# Nanobody recognition of an OmpR/PhoB-type domain

The target is an OmpR/PhoB-type domain-containing protein from Dysgonomonadaceae, possibly represented here by a single domain.

Target sequence: MLFAYLLTKKYGIRRNTIVRHRNGTWNIGYTFFNPVSGKLRCEEKTVSLPAQQLKIFQWLLEDENHRIEKIVLQETFWAGSFTGYNSMTGSINRLRNYLNEVGCDFTVSTEKGSDWYELVVKEK

Starting nanobody: QVQLQESGGGLVQAGGSLRLSCAVSGITYDRFAVYWYRQAPGKQRELVAIILSMGSPFYADSAKGRFTISRDNTKNTVYLQMDNLKPEDTAVYYCNAKYRRRRYWGQGTQVTVSS

Structure prediction before any mutation:
Amino acid sequence: MLFAYLLTKKYGIRRNTIVRHRNGTWNIGYTFFNPVSGKLRCEEKTVSLPAQQLKIFQWLLEDENHRIEKIVLQETFWAGSFTGYNSMTGSINRLRNYLNEVGCDFTVSTEKGSDWYELVVKEK
Amino acid sequence: QVQLQESGGGLVQAGGSLRLSCAVSGITYDRFAVYWYRQAPGKQRELVAIILSMGSPFYADSAKGRFTISRDNTKNTVYLQMDNLKPEDTAVYYCNAKYRRRRYWGQGTQVTVSS
Repeated sequence: MLFAYLLTKKYGIRRNTIVRHRNGTWNIGYTFFNPVSGKLRCEEKTVSLPAQQLKIFQWLLEDENHRIEKIVLQETFWAGSFTGYNSMTGSINRLRNYLNEVGCDFTVSTEKGSDWYELVVKEK
Repeated sequence: QVQLQESGGGLVQAGGSLRLSCAVSGITYDRFAVYWYRQAPGKQRELVAIILSMGSPFYADSAKGRFTISRDNTKNTVYLQMDNLKPEDTAVYYCNAKYRRRRYWGQGTQVTVSS
């Protein structure tokens, strides 16, 4: 409560907001992210994203809708691979696990039949 | 109104370099993502590189270590520097801009790499 209260009071940061700071760092809800270091921090927890998950997370954040087209993601990292779809889903699952480990209120969602992965706030 | 113009293609020997340009007009006071695609005869169009609206670059495996995407915001132009070119890089290269949920395509520029 006090941690969240101070962030909201001073910076307008809420559980469901994505904020980009002038120095290029982010708050994804109450989770702080530095794209240069690849580190996520929430309260006393810190998680470092490996290079691929870091790139995917930056892409999700920088997109105006916080989405990546599945075909474009597959083409970017797994072009020509017979197992590319499975590698893509595995990589997204790893990103989800890092976000969950740091206690981030956001996750990477997709819907059956959709062409997108999307960064969304988790239901409570 | 949004228009893309590719340039810089041509004939080059294997091992050589080319710099492609994608000049974007019709977007003012805003940032946009640019995608480079290529299509060789008889093949499907494939992604080569992306520069996101805030400047983060991404590369397909075929381009990693050889190609560099960059942007010059003062000229509203995105570049694809292609080094150590191989005959398999021969294709028409297209730029594509993503802006306000729409995609815009250029006409393409031919790159031919001879052995």

The site combines helical residues, including Lys55, Trp59 and Glu62, with the strand residues Arg20, Trp26 and Glu69 and a loop spanning Asp63 to Asn65. Numbering is sequential along each chain, without an antibody scheme. All structures and binding effects are computed and would need confirming by experiment. Each mutant is built on and compared with the best design so far, called the reference.

## CDR2 against the target helices

Changing phenylalanine 58 to tyrosine in the binder's CDR2 has a positive predicted effect, and this mutant becomes the reference. Phenylalanine rests against target Lys55, Trp59 and Thr76. Tyrosine trades Thr76 for Phe77 in this model and adds hydrogen bonds to the backbone of Lys55 and Trp59, which may help seat the ring.

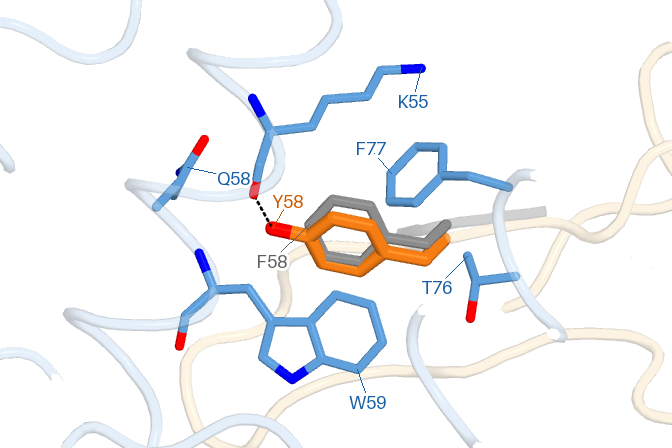
Phenylalanine 58 to tyrosine near target Lys55, Trp59 and Phe77, with the old side chain gray, the new one orange and target residues blue. The close-ups each come from a single predicted structure, whose polar contacts are dashed; the description keeps to bonds found in a majority of the models.

With glycine 55 to serine, computed binding goes down sharply. The binder's glycine only grazes target Glu62, and the mutant cannot be placed reliably. CDR2 may need a backbone shape here that glycine adopts most easily.

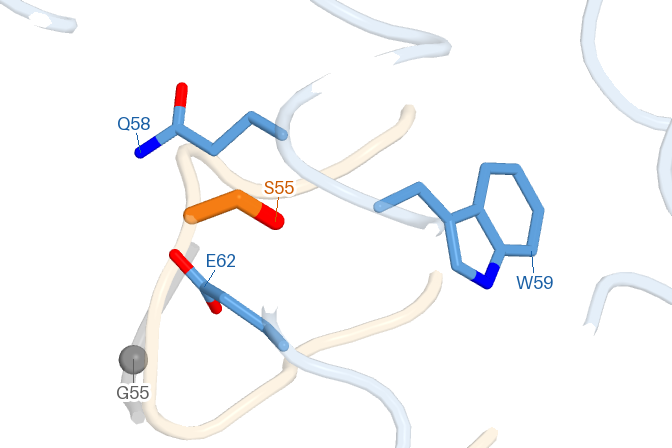
Glycine 55 to serine, laid onto the earlier pose beside target Gln58, Trp59 and Glu62.

Leucine 52 to tyrosine scores far below the reference. This CDR2 leucine lies against target Trp59 and Glu62, whereas the mutant has no dependable binding geometry. A rigid phenol ring is plausibly too large for the space.

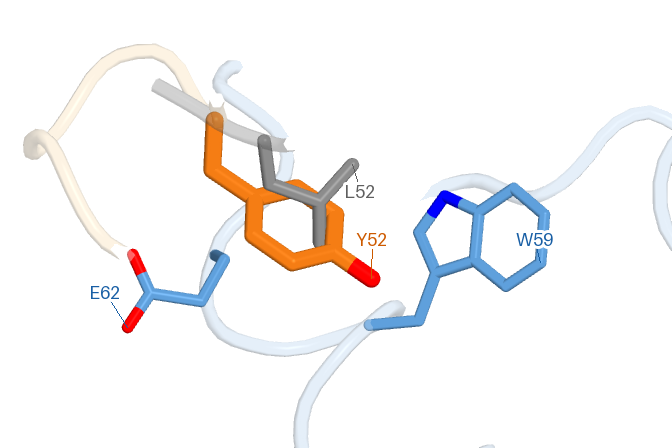
Leucine 52 to tyrosine beside target Trp59 and Glu62.

For tyrosine 58 to glutamine, the predicted effect is strongly negative. Glutamine keeps a hydrogen bond to the target's Lys55 backbone and still touches Trp59, but loses the packing against Lys55 and Phe77. Binder Met54 also leaves target Trp26, while gaining a backbone hydrogen bond to Glu62. A flexible amide seems a poor cover for this largely nonpolar patch.

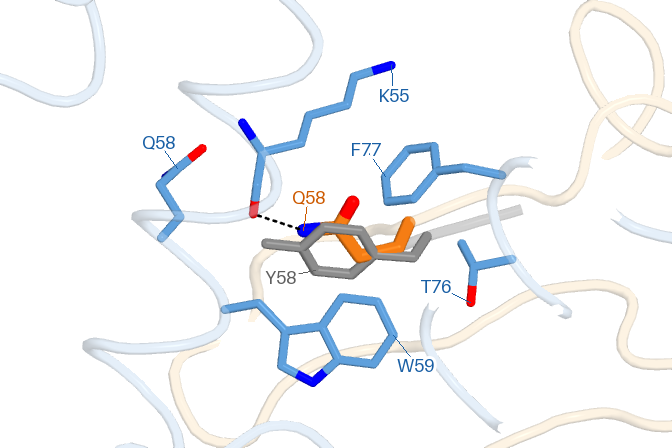
Tyrosine 58 to glutamine among target Lys55, Trp59 and Phe77.

## The strand residues and the acidic loop

Methionine 54 to tyrosine in CDR2, together with arginine 101 to serine in CDR3, is superior by the score, and both changes are kept. Tyr54 preserves methionine's contacts with target Arg20, Trp26 and Glu62 and adds a hydrogen bond from its backbone to Glu62. Arg101 sits near the like-charged target Arg67, whereas serine hydrogen-bonds to Glu64 and Asn65. Aromatic packing or reduced repulsion could each contribute, but the pair does not separate them.

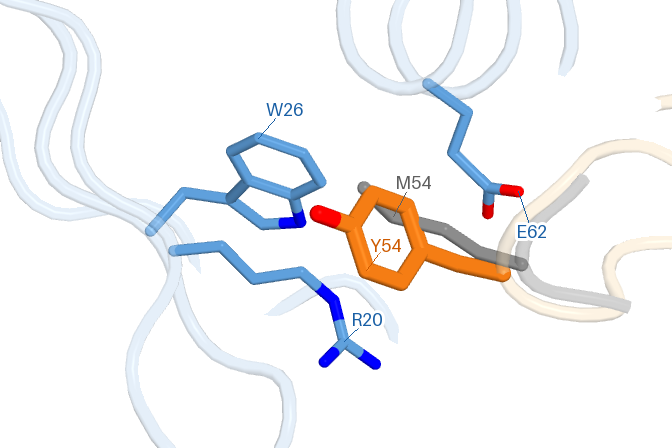
Methionine 54 to tyrosine against target Arg20, Trp26 and Glu62.

Computed binding goes up with serine 53 to arginine, which joins the reference. Both side chains hydrogen-bond to the backbone of target Glu62, but arginine also reaches Glu64, and its positive charge probably suits this acidic stretch. Nearby, the backbone of binder Pro57 gains a hydrogen bond to target Lys55.

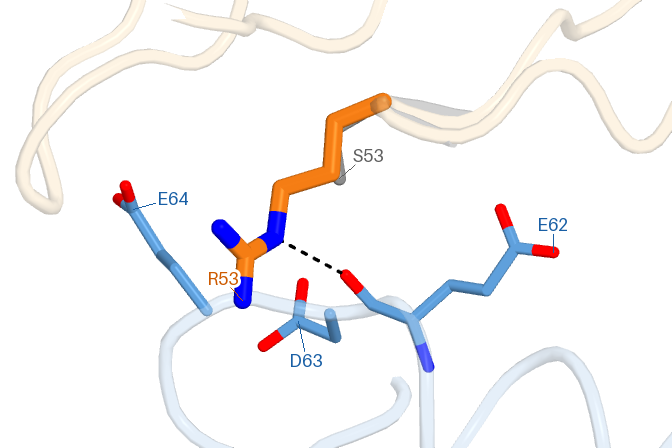
Serine 53 to arginine alongside target Glu62, Asp63 and Glu64.

## Around target Trp59 and Glu64

A mutant combining leucine 52 to phenylalanine with tyrosine 58 to phenylalanine is far inferior by the score. Phe52 still meets target Trp59 and Glu62, but Phe58 has no hydrogen bonds and touches only Lys55. Binder Tyr54 loses its Trp26 contact and its bond to Glu62, while binder Tyr35 and Arg45 engage target Trp59 and Glu75, respectively. Such scattered differences suggest that the whole nanobody shifts.

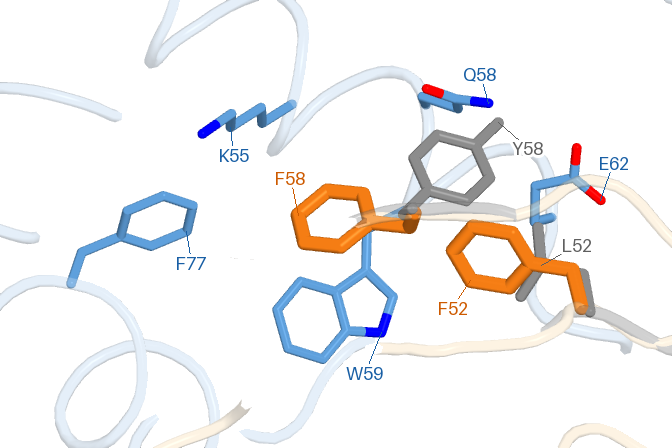
Leucine 52 and tyrosine 58 to phenylalanine near target Lys55, Trp59 and Glu62, with the old binder laid onto the new pose.

On its own, leucine 52 to phenylalanine has a large negative predicted effect. The ring keeps leucine's partners, yet binder Tyr54 loses the same two interactions and framework Leu47 parts from target Glu75. Extra bulk at position 52 appears sufficient to displace other parts of the interface.

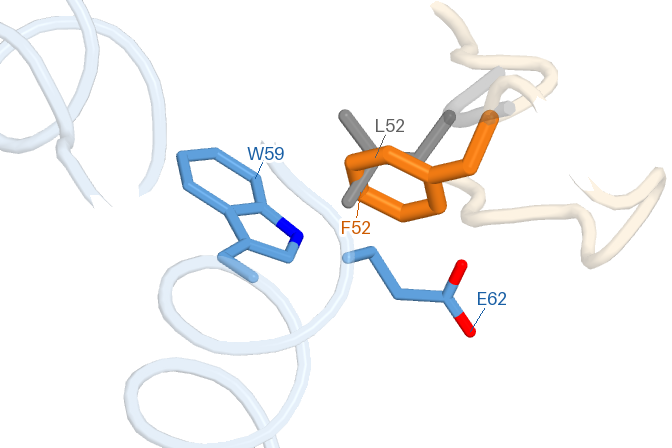
Leucine 52 to phenylalanine next to target Trp59 and Glu62.

In CDR3, arginine 100 to serine leaves computed binding about the same, so arginine stays. Either residue bonds to target Glu64 through its own backbone, which presumably makes the side chain dispensable.

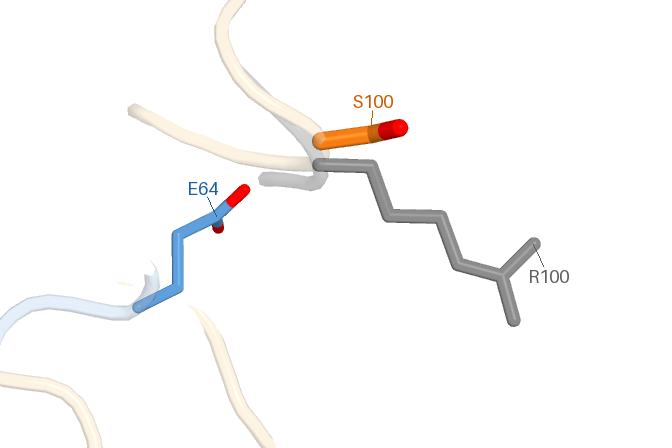
Arginine 100 to serine beside target Glu64.

## CDR2 across the helices and strands

Pairing leucine 52 to glycine with tyrosine 59 to arginine sends computed binding steeply down. In the reference, binder Leu52 presses on target Trp59 and Glu62, while binder Tyr59 only brushes Thr76. The mutant yields no trustworthy arrangement. Removing leucine's nonpolar surface is a plausible cause, although the new arginine could also matter.

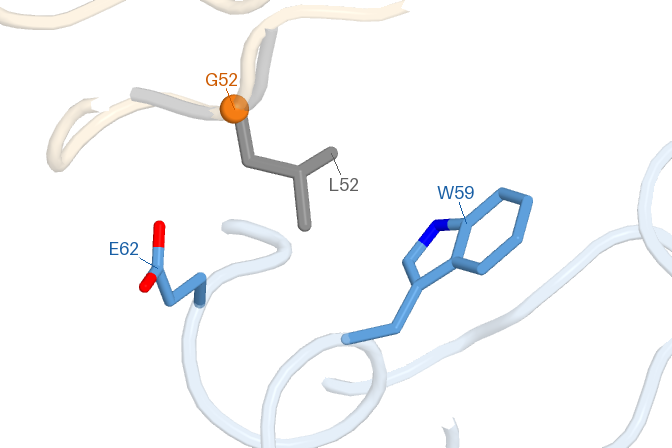
Leucine 52 to glycine, superimposed on the earlier pose with target Trp59 and Glu62.

Tyrosine 54 to glycine with proline 57 to threonine scores below the reference. Thr57 retains proline's backbone bond to target Lys55. Gly54 gives up the ring's packing against target Arg20, Trp26 and Glu62, although its backbone bonds to Arg20 and Glu62, and binder Gly55 and Ser56 add backbone bonds to Glu62. These bonds apparently cannot make up for the lost ring, the lost rigidity of proline, or both.

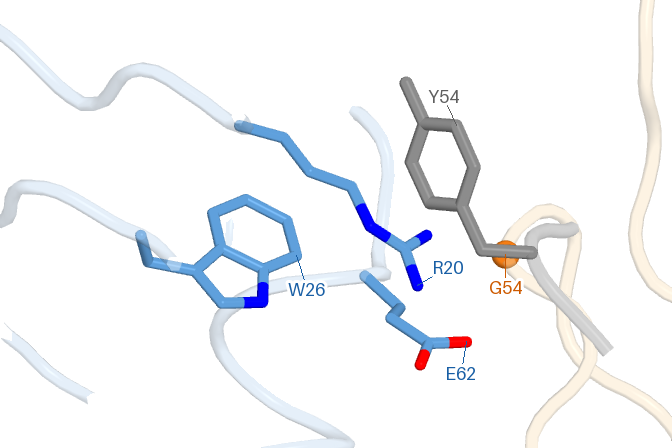
Tyrosine 54 to glycine near target Arg20, Trp26 and Glu62.

The predicted effect of tyrosine 54 to phenylalanine is neutral, and tyrosine is retained. Phenylalanine reproduces the contacts with target Arg20, Trp26 and Glu62, including the backbone hydrogen bond. The hydroxyl therefore seems to add little here.

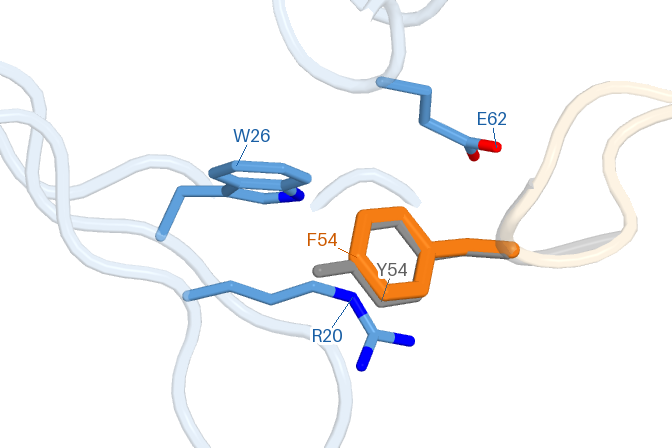
Tyrosine 54 to phenylalanine against target Arg20, Trp26 and Glu62.

Tyrosine 58 to leucine scores about level with the reference and is not adopted. Tyrosine at this stage touches target Lys55, Trp59, Thr76 and Phe77; leucine reaches only the first two and forms no hydrogen bonds. Binder Pro57 also loses its bond to Lys55. An aliphatic side chain can apparently serve without those bonds, though the contacts do not show what compensates.

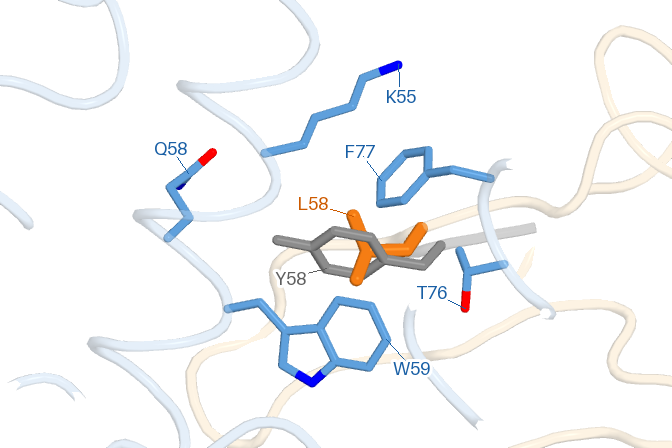
Tyrosine 58 to leucine among target Lys55, Trp59, Thr76 and Phe77.

Returning tyrosine 58 to phenylalanine gives a mutant far inferior by the score. The ring still meets target Lys55, Trp59 and Phe77, but the hydroxyl's hydrogen bonds, the Thr76 contact and binder Pro57's bond to Lys55 disappear. A ring here may need the hydroxyl as an anchor. Leucine tolerates similar losses, however, so contacts alone do not explain the drop.

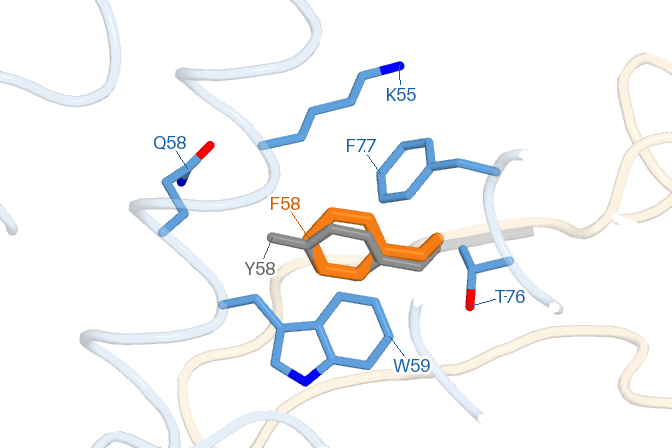
Tyrosine 58 to phenylalanine beside target Lys55, Trp59 and Phe77.

## The target surface from Glu62 to Asn65

Computed binding is essentially unchanged by arginine 100 to asparagine, and the reference stands. The backbone bond to target Glu64 persists, as it does with serine, again suggesting that this CDR3 position works through its main chain.

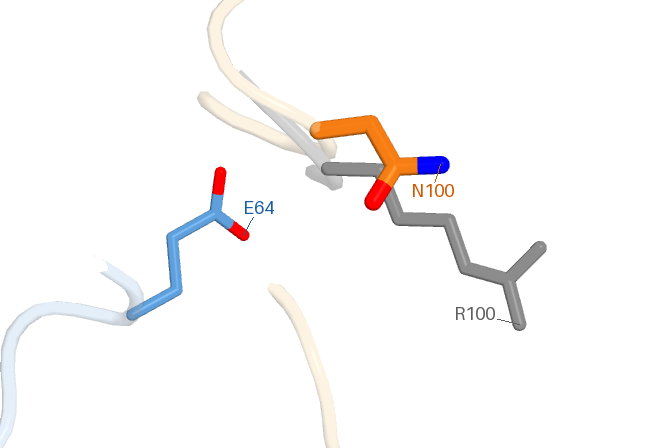
Arginine 100 to asparagine next to target Glu64.

Leucine 52 to aspartate plus serine 101 to glycine has a strongly negative predicted effect. Aspartate abandons target Trp59 and puts a negative charge beside Glu62, while glycine loses serine's hydrogen bonds to Glu64 and Asn65. Binder Tyr54 and Ser56 also lose bonds, to target Glu62 and Gln58 respectively, as new polar contacts form elsewhere. Both charge repulsion and a loosened CDR3 may contribute.

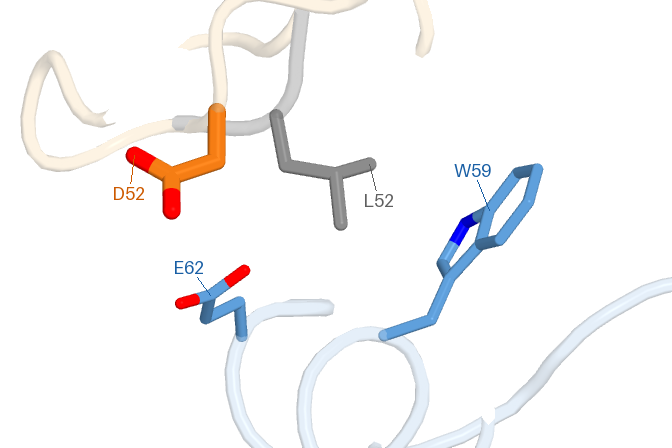
Leucine 52 to aspartate near target Trp59 and Glu62.

The mutant carrying tyrosine 54 to glutamine and serine 56 to aspartate scores far below the reference. Its placement is too uncertain to assign contacts. The changes remove the ring lying against target Arg20 and Trp26, and replace a hydrogen-bond partner of Gln58 and Glu62 with a carboxylate that Glu62 would probably repel. Either could be responsible.

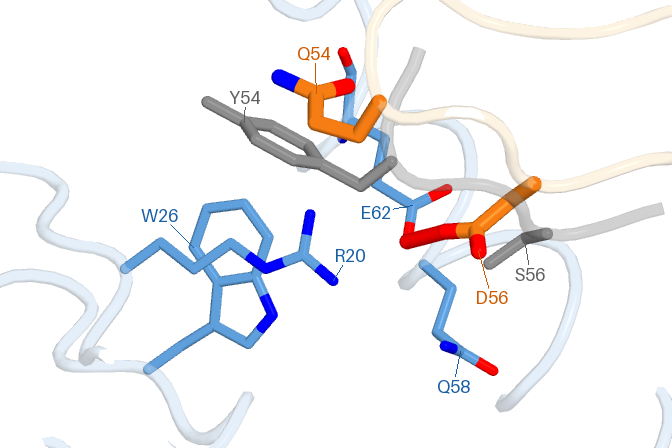
Tyrosine 54 to glutamine and serine 56 to aspartate with target Arg20, Trp26, Gln58 and Glu62.

## The interface as a whole

The best design carries four changes: serine 53 to arginine, methionine 54 to tyrosine, phenylalanine 58 to tyrosine and arginine 101 to serine. It scores far above the starting nanobody, and its interface is predicted with confidence.

Final sequence: QVQLQESGGGLVQAGGSLRLSCAVSGITYDRFAVYWYRQAPGKQRELVAIILRYGSPYYADSAKGRFTISRDNTKNTVYLQMDNLKPEDTAVYYCNAKYRSRRYWGQGTQVTVSS

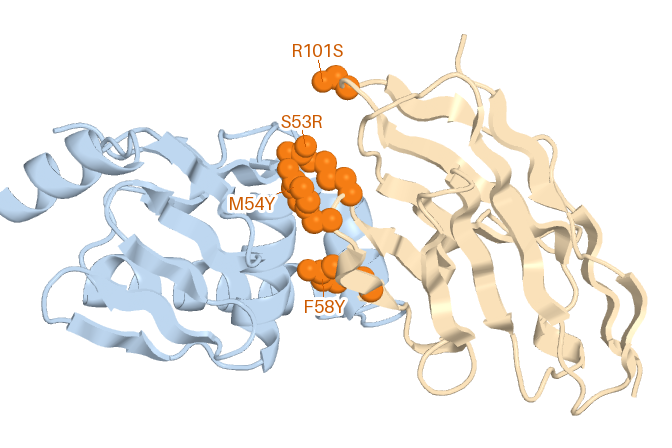
The final complex, with the target pale blue, the binder pale orange and side chains that differ from the start as orange spheres.

The predictions favor an interface carried mainly by the binder's CDR2. Position 52 prefers leucine against target Trp59 and Glu62, and position 53 benefits from arginine beside the acidic loop. Position 54 accepts tyrosine or phenylalanine against Arg20 and Trp26, whereas position 58 takes tyrosine or leucine. The binder's Gly55 is best retained, as is Ser56 on less direct evidence. In CDR3, Lys98 and Arg103 form salt bridges with target Asp63 and Glu69, a small polar serine fits at 101, and position 100 tolerates both substitutions tried.

The predictions argue against aromatic rings at binder position 52, serine at 55, and phenylalanine or glutamine at 58. Paired changes further suggest that a design should avoid stripping the packing side chains from positions 52 and 54, or placing acidic residues next to the target's Glu62.